Mutating a minibinder against a Cryptosporangium protein

The target is a nucleotidyltransferase domain-containing protein from Cryptosporangium.

Target sequence: MALPLETTDPRHALAADLARRIRRRWRADVAAIGATGALAHDDDRDGTDVALLVVTYRPGAGPQPTRRRIDGQLLHLTVTSQQELLARARTLTTDWPLHADRFLHVRPLDDDANWFAGLRDTHLTRLAEATPREFSALAREAWGAAWSLLTDAVHAGQWHDEDGALLLLAEARIATALTEGLLTRAYFRGPADAARRSGVAGLDLVEVRDRLERQATELTRRGCPVDAPVL

Starting binder, the first reference: DEEERRRRREELKEMLKEAQKMQYEAFREYRRVRRRLRRSRRNGDDDDDDDEKEMERLRKEIAELFELIYAIEKALRKLS

Predicted starting complex, target first:
Amino acid sequence: MALPLETTDPRHALAADLARRIRRRWRADVAAIGATGALAHDDDRDGTDVALLVVTYRPGAGPQPTRRRIDGQLLHLTVTSQQELLARARTLTTDWPLHADRFLHVRPLDDDANWFAGLRDTHLTRLAEATPREFSALAREAWGAAWSLLTDAVHAGQWHDEDGALLLLAEARIATALTEGLLTRAYFRGPADAARRSGVAGLDLVEVRDRLERQATELTRRGCPVDAPVL
Amino acid sequence: DEEERRRRREELKEMLKEAQKMQYEAFREYRRVRRRLRRSRRNGDDDDDDDEKEMERLRKEIAELFELIYAIEKALRKLS
């Protein structure tokens, strides 16, 4: 039976308990409470954050956002207003592949009005209205950021800054994965998922460069070349 | 056995391609229906209820396809 598993899992139990406590203390301020991330996907393990999203009627209301350890569990509490969250759900940015999951996959913990279904539909409507040109333009912008990180990693290596080169390469890998997500309209459950599913995990500088060149060719094919003749 | 795993991997890859094609087509069809709806509203036409329902159906299909694509990719990862 699914209910006994939910009640015996310490992360789910903590999430449910905190949702009840937050509703009790900030009742008039709180529109909805849900779990996000791994907990929302039933993909949590030992050490996984308990990620909670509190949606308030007004900005600044509700509990203080925090990241803390409670009973050996990591809590990540995010607090945002209805208006702010809906505005973000209507906006597509270059980091859409890392942020879409927040709008589309909230597990409701306290949501009598079914507010999170409305959030999900708001974002799906924005995605469905977006043109191929719009996504291609975002991908071109993300490509530029990835290329800059790759360049910085190469320079760090030339300056014998091995740690800097490794850190910049890791950032370039993620930025390349975001470019791929925008080109294919794929979104990810986090940076590791992005790197794995985009095939950039473990790539060295040359391999990242080669991948970015293939993405640049695809952007040209879509009418959004990275090479500009004149600004 | 190894031949069985290879055959399953290829089968999943074909399913992934089909799901991605379906999602691309759903995105494209949504924009076609939306253009038709906007045209109908400019003309005062009564047909926009059907277009509204079709756009909602397409949003649900797009969402379901995101879930299907993730599931197929997860299954492929387990076979690698």

Every structure and outcome here is a model's prediction, not an experimental measurement.

Binder E67 hydrogen-bonds to target H105. Does E67Y improve predicted affinity? No, it drops sharply. The model cannot place the variant reliably, so there are no new contacts to read. Perhaps an aromatic ring is too bulky here.

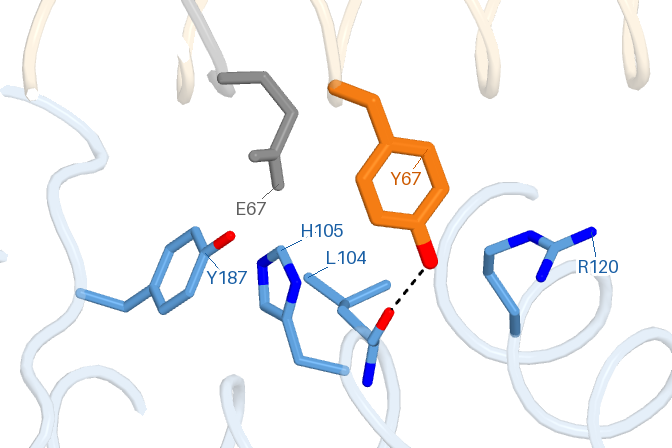
E67Y with target L104, H105, R120 and Y187; old side chains are gray, new ones orange and target residues blue. These views use one predicted model apiece and draw its polar contacts as dashes; the discussion ignores those that don't recur across predictions.

Binder R34 lies against target E129 in a salt bridge. Would R34N lose grip on the target? Yes, its predicted grip loosens greatly. N34 makes no lasting contact, while binder Y30 leaves target E129 and binder R31 leaves target T131 and P132. The bridge itself need not be the cause: asparagine suits helices poorly and may unsettle this stretch.

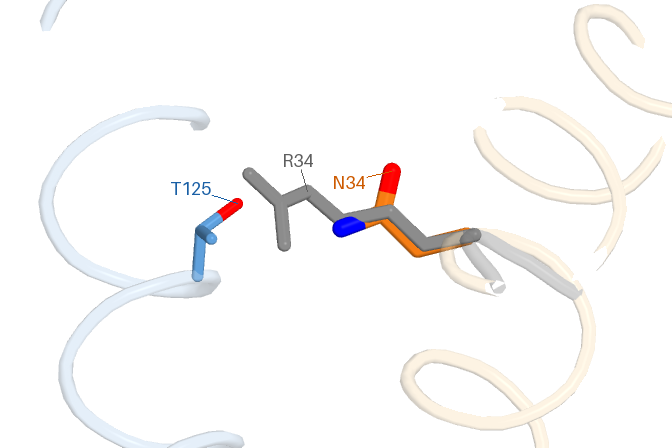
R34N with target T125, the old binder overlaid on the new pose.

Binder F27, R31 and R34 cover target L127, A128, E129, T131, P132 and R185, while binder R59 meets target D121, L124 and T125. How would you describe the impact of F27M/R31L/R34L/R59Q on binding? Strongly negative, the model predicts. No dependable binding arrangement emerges. Losing a ring and three positive charges may strip too much away, but no single mutation can be blamed.

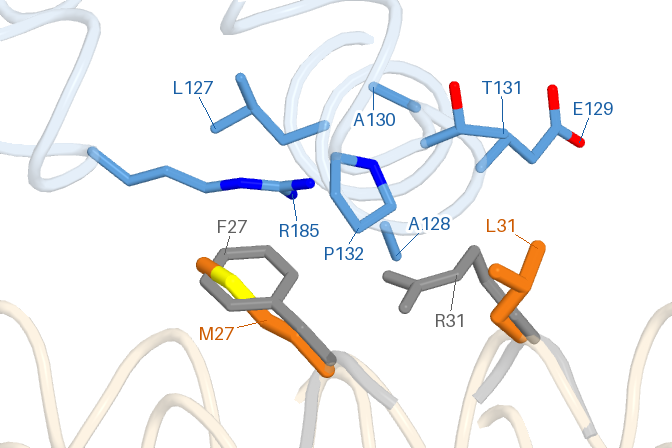
R31L and F27M overlaid on the earlier pose, with target L127 through P132 and R185.

Binder A63 touches only target L124. How should A63L rank against the reference? Above it in predicted binding, so this variant becomes the reference. L63 keeps that contact and also reaches target L104 and R120. The longer nonpolar side chain probably fills space that alanine leaves empty.

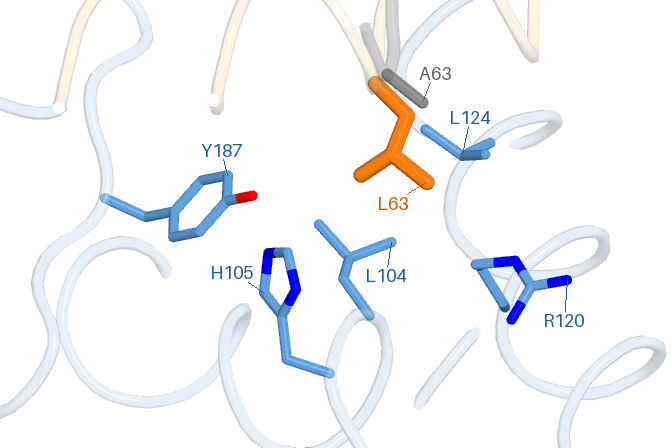
A63L with target L104, H105, R120, L124 and Y187.

Binder F66 rests against target L127 and Y187. Is F66L a gain or a loss for binding? A large predicted loss, leaving the binder's placement uncertain. Leucine is also hydrophobic, so the size and flat shape of phenylalanine may be what suits this surface.

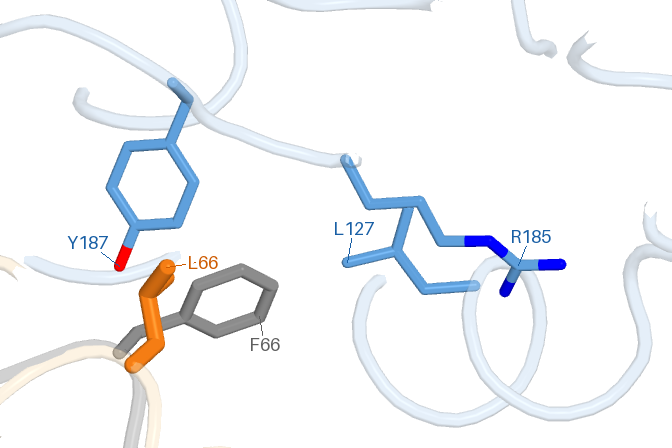
F66L overlaid on the earlier pose, with target L127, R185 and Y187.

Binder Y70 lies against target R189 and R197, and binder R77 against the like-charged target R196; binder I69 and K74 have no steady partner. Does I69Q/Y70E/K74Y/R77Y improve affinity? Yes, predicted affinity improves, and all four mutations join A63L in the reference.

E70 forms a salt bridge with target R189 and still meets R197, though it sits near the acidic D193. Y77 lies against target R196, Y74 grazes target R196 and R197, and Q69 stays free. The binder also shifts, bringing its Y30 onto target L124 and T125. A less positive surface plausibly suits this arginine-rich patch, though the trial cannot divide the credit.

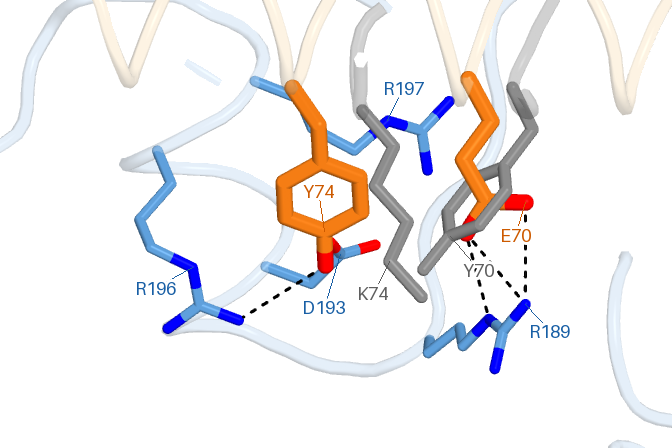
Y70E and K74Y with target R189, D193, R196 and R197.

Binder E56, R59 and E73 form salt bridges with target R120, D121 and R197 respectively, and binder F66 touches target Y187. Would E56L/R59K/F66L/E73A lose grip? Yes, its computed grip loosens greatly. K59 keeps its bridge and L66 still meets Y187, but the other two bridges vanish, and binder Y30 leaves target L124 and T125. The missing acids may contribute, as may F66L, already costly alone.

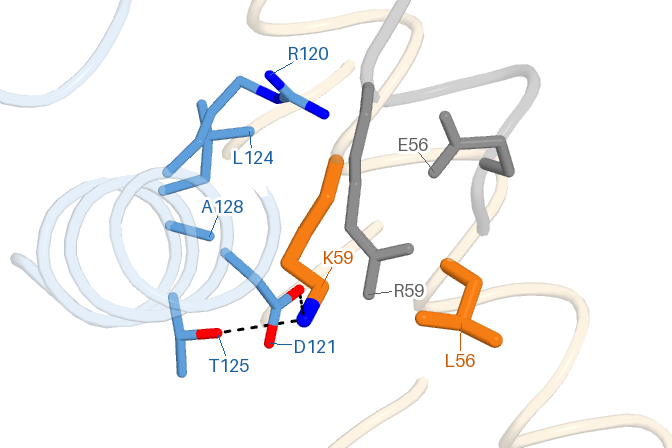
R59K and E56L with target R120, D121, L124 and T125.

Binder E56 and R59 pair with target R120 and D121, while binder Y74 and Y77 sit by target R196. What impact would E56K/R59K/Y74K/Y77E have on binding? A negative one, by prediction. K59, K74 and E77 form salt bridges with target D121, D43 and R196, but K56 loses contact and binder Y30 again leaves target L124 and T125. K74 also approaches target R189, and E77 target D193, so repulsion may offset the new bridges.

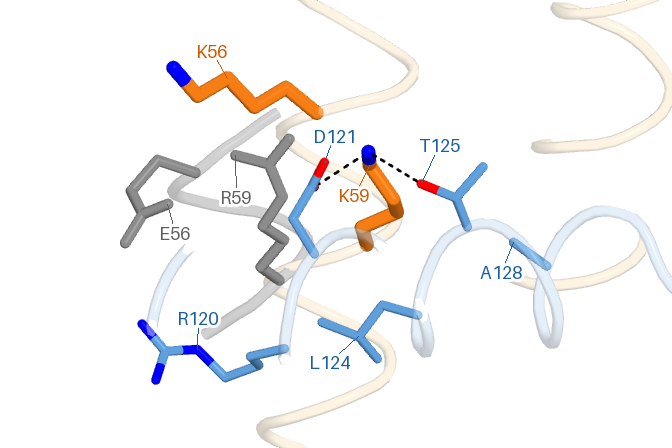
R59K and E56K with target R120, D121, L124 and T125.

Binder E67 now only grazes target H105. Where should E67K rank? Level with the reference in predicted binding, and it is not kept. K67 brushes target H41 instead. Tolerance of a reversed charge suggests that the acid contributes little here.

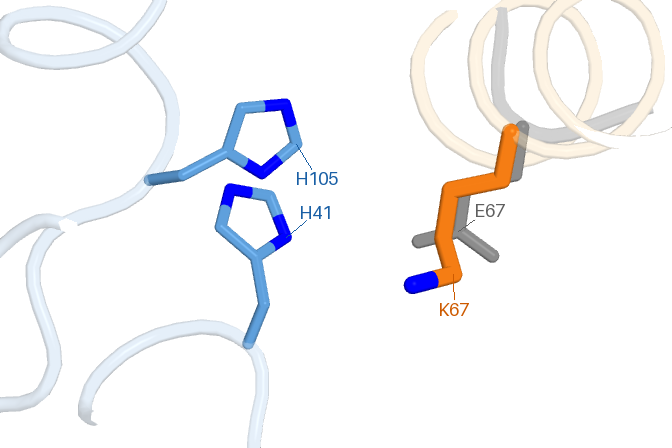
E67K with target H41 and H105.

Binder Q23 and I62 lightly touch target R185 and L124. Binder Y30 covers target L124, T125 and A128, and binder F66 meets target Y187. Is Q23E/Y30V/I62W/F66Y a gain or a loss? A heavy predicted loss, with no trustworthy placement. Valine lacks tyrosine's reach and the larger rings may crowd the interface, but these effects cannot be separated.

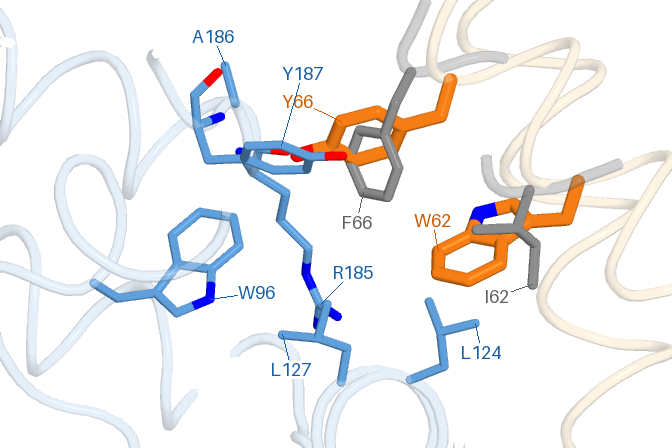
F66Y and I62W overlaid on the earlier pose, with target W96, L124, L127, R185 and Y187.

Binder F27 and Y30 cover target L124, T125, L127 and A128, while binder E67 skims target H105 and binder E73 pairs with target R197. Does F27W/Y30R/E67L/E73Y improve affinity? No, predicted affinity falls steeply, and the model finds no convincing fit. Replacing two well-seated rings and a salt bridge together probably disturbs too much.

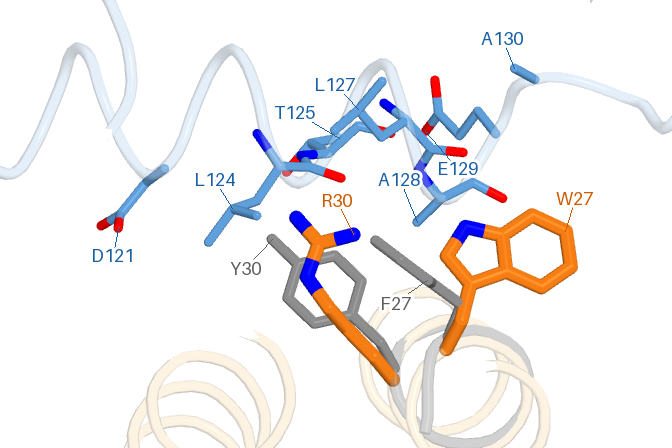
Y30R and F27W overlaid on the earlier pose, with target L124, T125, L127 and A128.

Binder D51 has no lasting contact with the target. Would D51Y lose grip? No, its predicted grip stays about the same, and the reference stands. Y51 finds no partner either, which likely explains the result, although binder Y30 slips off target L124.

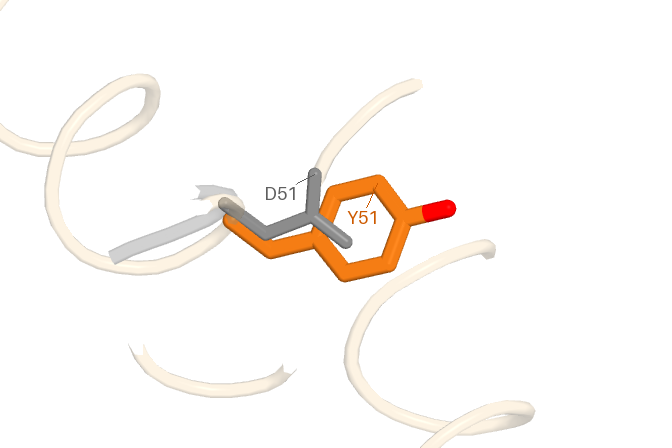
D51Y, with no target residue close enough to draw.

Binder D49 also sits clear of the target. How would you describe the impact of D49A? Negligible for predicted binding, and it is not carried forward. A49 is equally unengaged, so the charge here probably matters little.

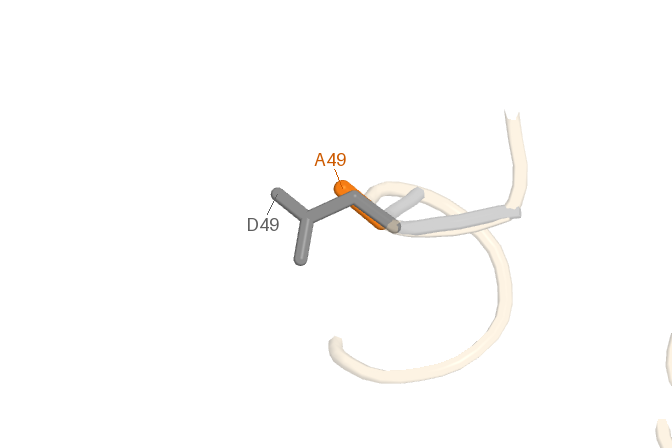
D49A, with no target residue in drawing range.

Binder R31 hydrogen-bonds to the backbone of target A128, binder E56 and E70 pair with target R120 and R189, and binder Y77 rests on target R196. How should R31E/E56D/E70Q/Y77N rank? Far below the reference in predicted binding. Its placement is too uncertain for contacts to explain why, though each mutation alters an existing interaction.

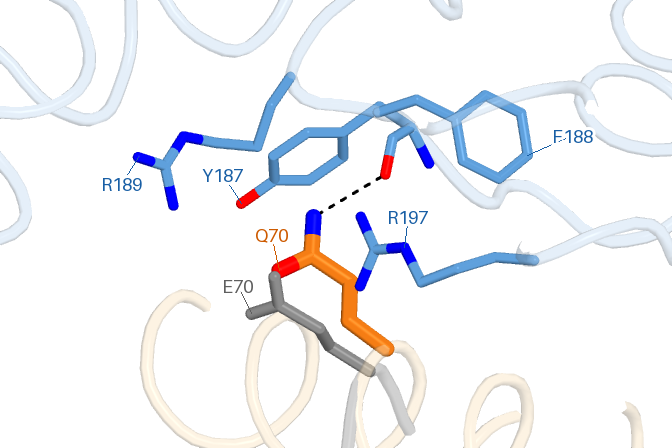
E70Q with target Y187, F188, R189 and R197.

Binder E70 lies against target R197 as well as pairing with R189. Is E70N alone a gain or a loss? A large loss in modelled binding. N70 only brushes target H105, Y187 and R197, and the binder shifts. Shorter and neutral, asparagine cannot form the salt bridge, which suggests that reach and charge matter here; its poor fit in helices may add to the cost.

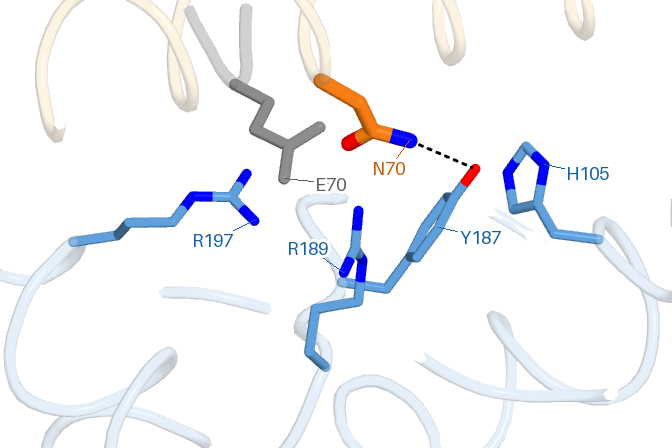
E70N with target H105, Y187, R189 and R197.

Binder F27 touches target L127 and A128, and binder R31, F66 and E67 meet target A128, Y187 and, faintly, H105. Does F27Y/R31W/F66Y/E67Y improve affinity? No, computed affinity drops sharply.

Yet every new ring finds a partner. Y27 adds target R185, W31 meets target T131, and Y66 and Y67 hydrogen-bond to the target backbone at R185 and L104. However, the binder shifts and its Y30 leaves target L124 and T125. The added bulk may win local contacts at the expense of the overall fit.

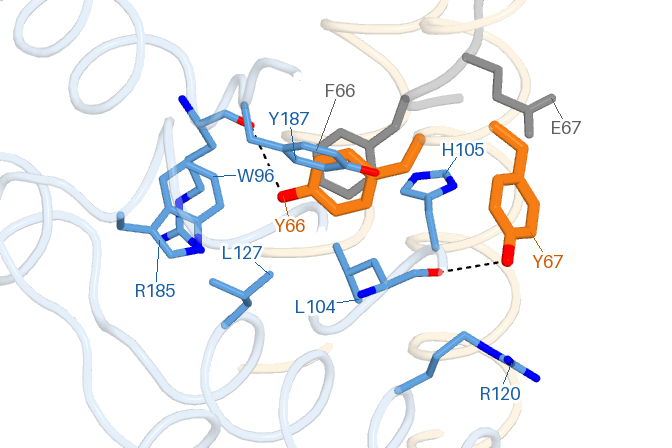
F66Y and E67Y with target L104, H105, L127, R185 and Y187.

Binder S40 has no steady partner on the target. Would S40A lose grip? No, its modelled grip is essentially unchanged, and the reference stays. A40 makes no lasting contact either, so this position seems to lie outside the interface.

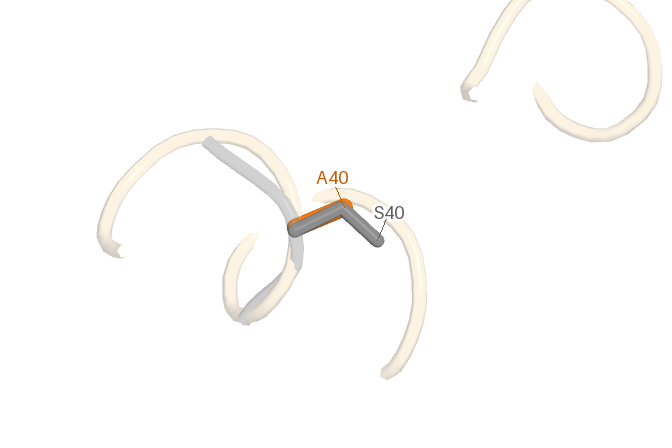
S40A, with no target residue near enough to show.

Binder R34 now touches target T125 and still pairs with target E129. What is the impact of R34S on binding? Negligible, the model predicts, and it is not kept. S34 gives up both contacts, while binder F27 gains target L124. The bridge thus appears dispensable in this reference. The earlier cost of R34N may reflect asparagine itself or the different starting interface.

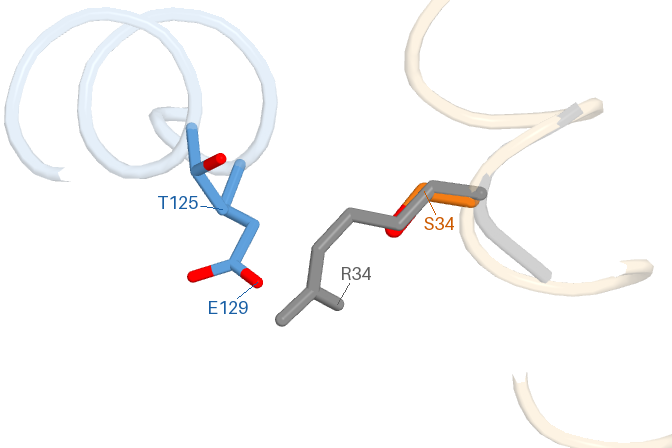
R34S with target T125 and E129.

The best design overall carries A63L/I69Q/Y70E/K74Y/R77Y. It is predicted to bind far better than the start, with a confidently modelled interface.

Final sequence: DEEERRRRREELKEMLKEAQKMQYEAFREYRRVRRRLRRSRRNGDDDDDDDEKEMERLRKEILELFELQEAIEYALYKLS

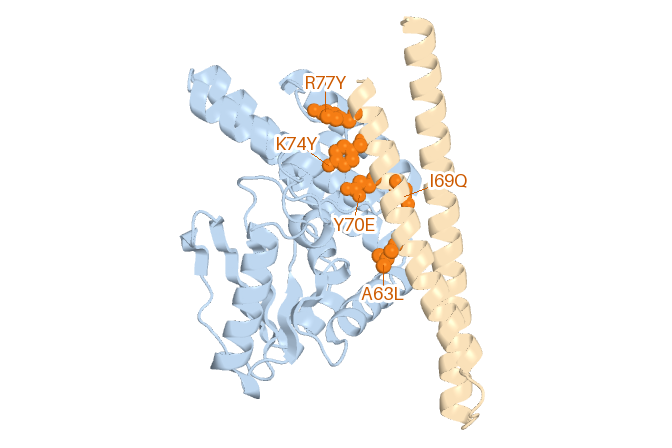
The final complex, with the target pale blue, the binder pale orange and side chains that differ from the start as orange spheres.

The predictions favor a hydrophobic center spanning both binder helices: F27 against target L127 and A128, Y30 against target L124 and A128 with a hydrogen bond to T125, L63 reaching target L104 and R120, and F66 on target Y187. Single mutations support leucine over alanine at 63 and phenylalanine over leucine at 66; the case for F27 and Y30 rests on contacts and combined mutations.

Around that center they favor complementary side chains. Glutamate at binder position 70, facing target R189, has the clearest support. Less directly supported are binder E56, R59 and E73 opposite target R120, D121 and R197, and binder R31 and Y77 on target A128 and R196.

They disfavor asparagine at binder positions 34 and 70, tyrosine at 67, and crowding the center with several larger rings, while the mutations tried at 40, 49 and 51 make little difference. Extra contacts alone do not ensure better predicted binding: variants that gain them while Y30 leaves target T125 all fare worse.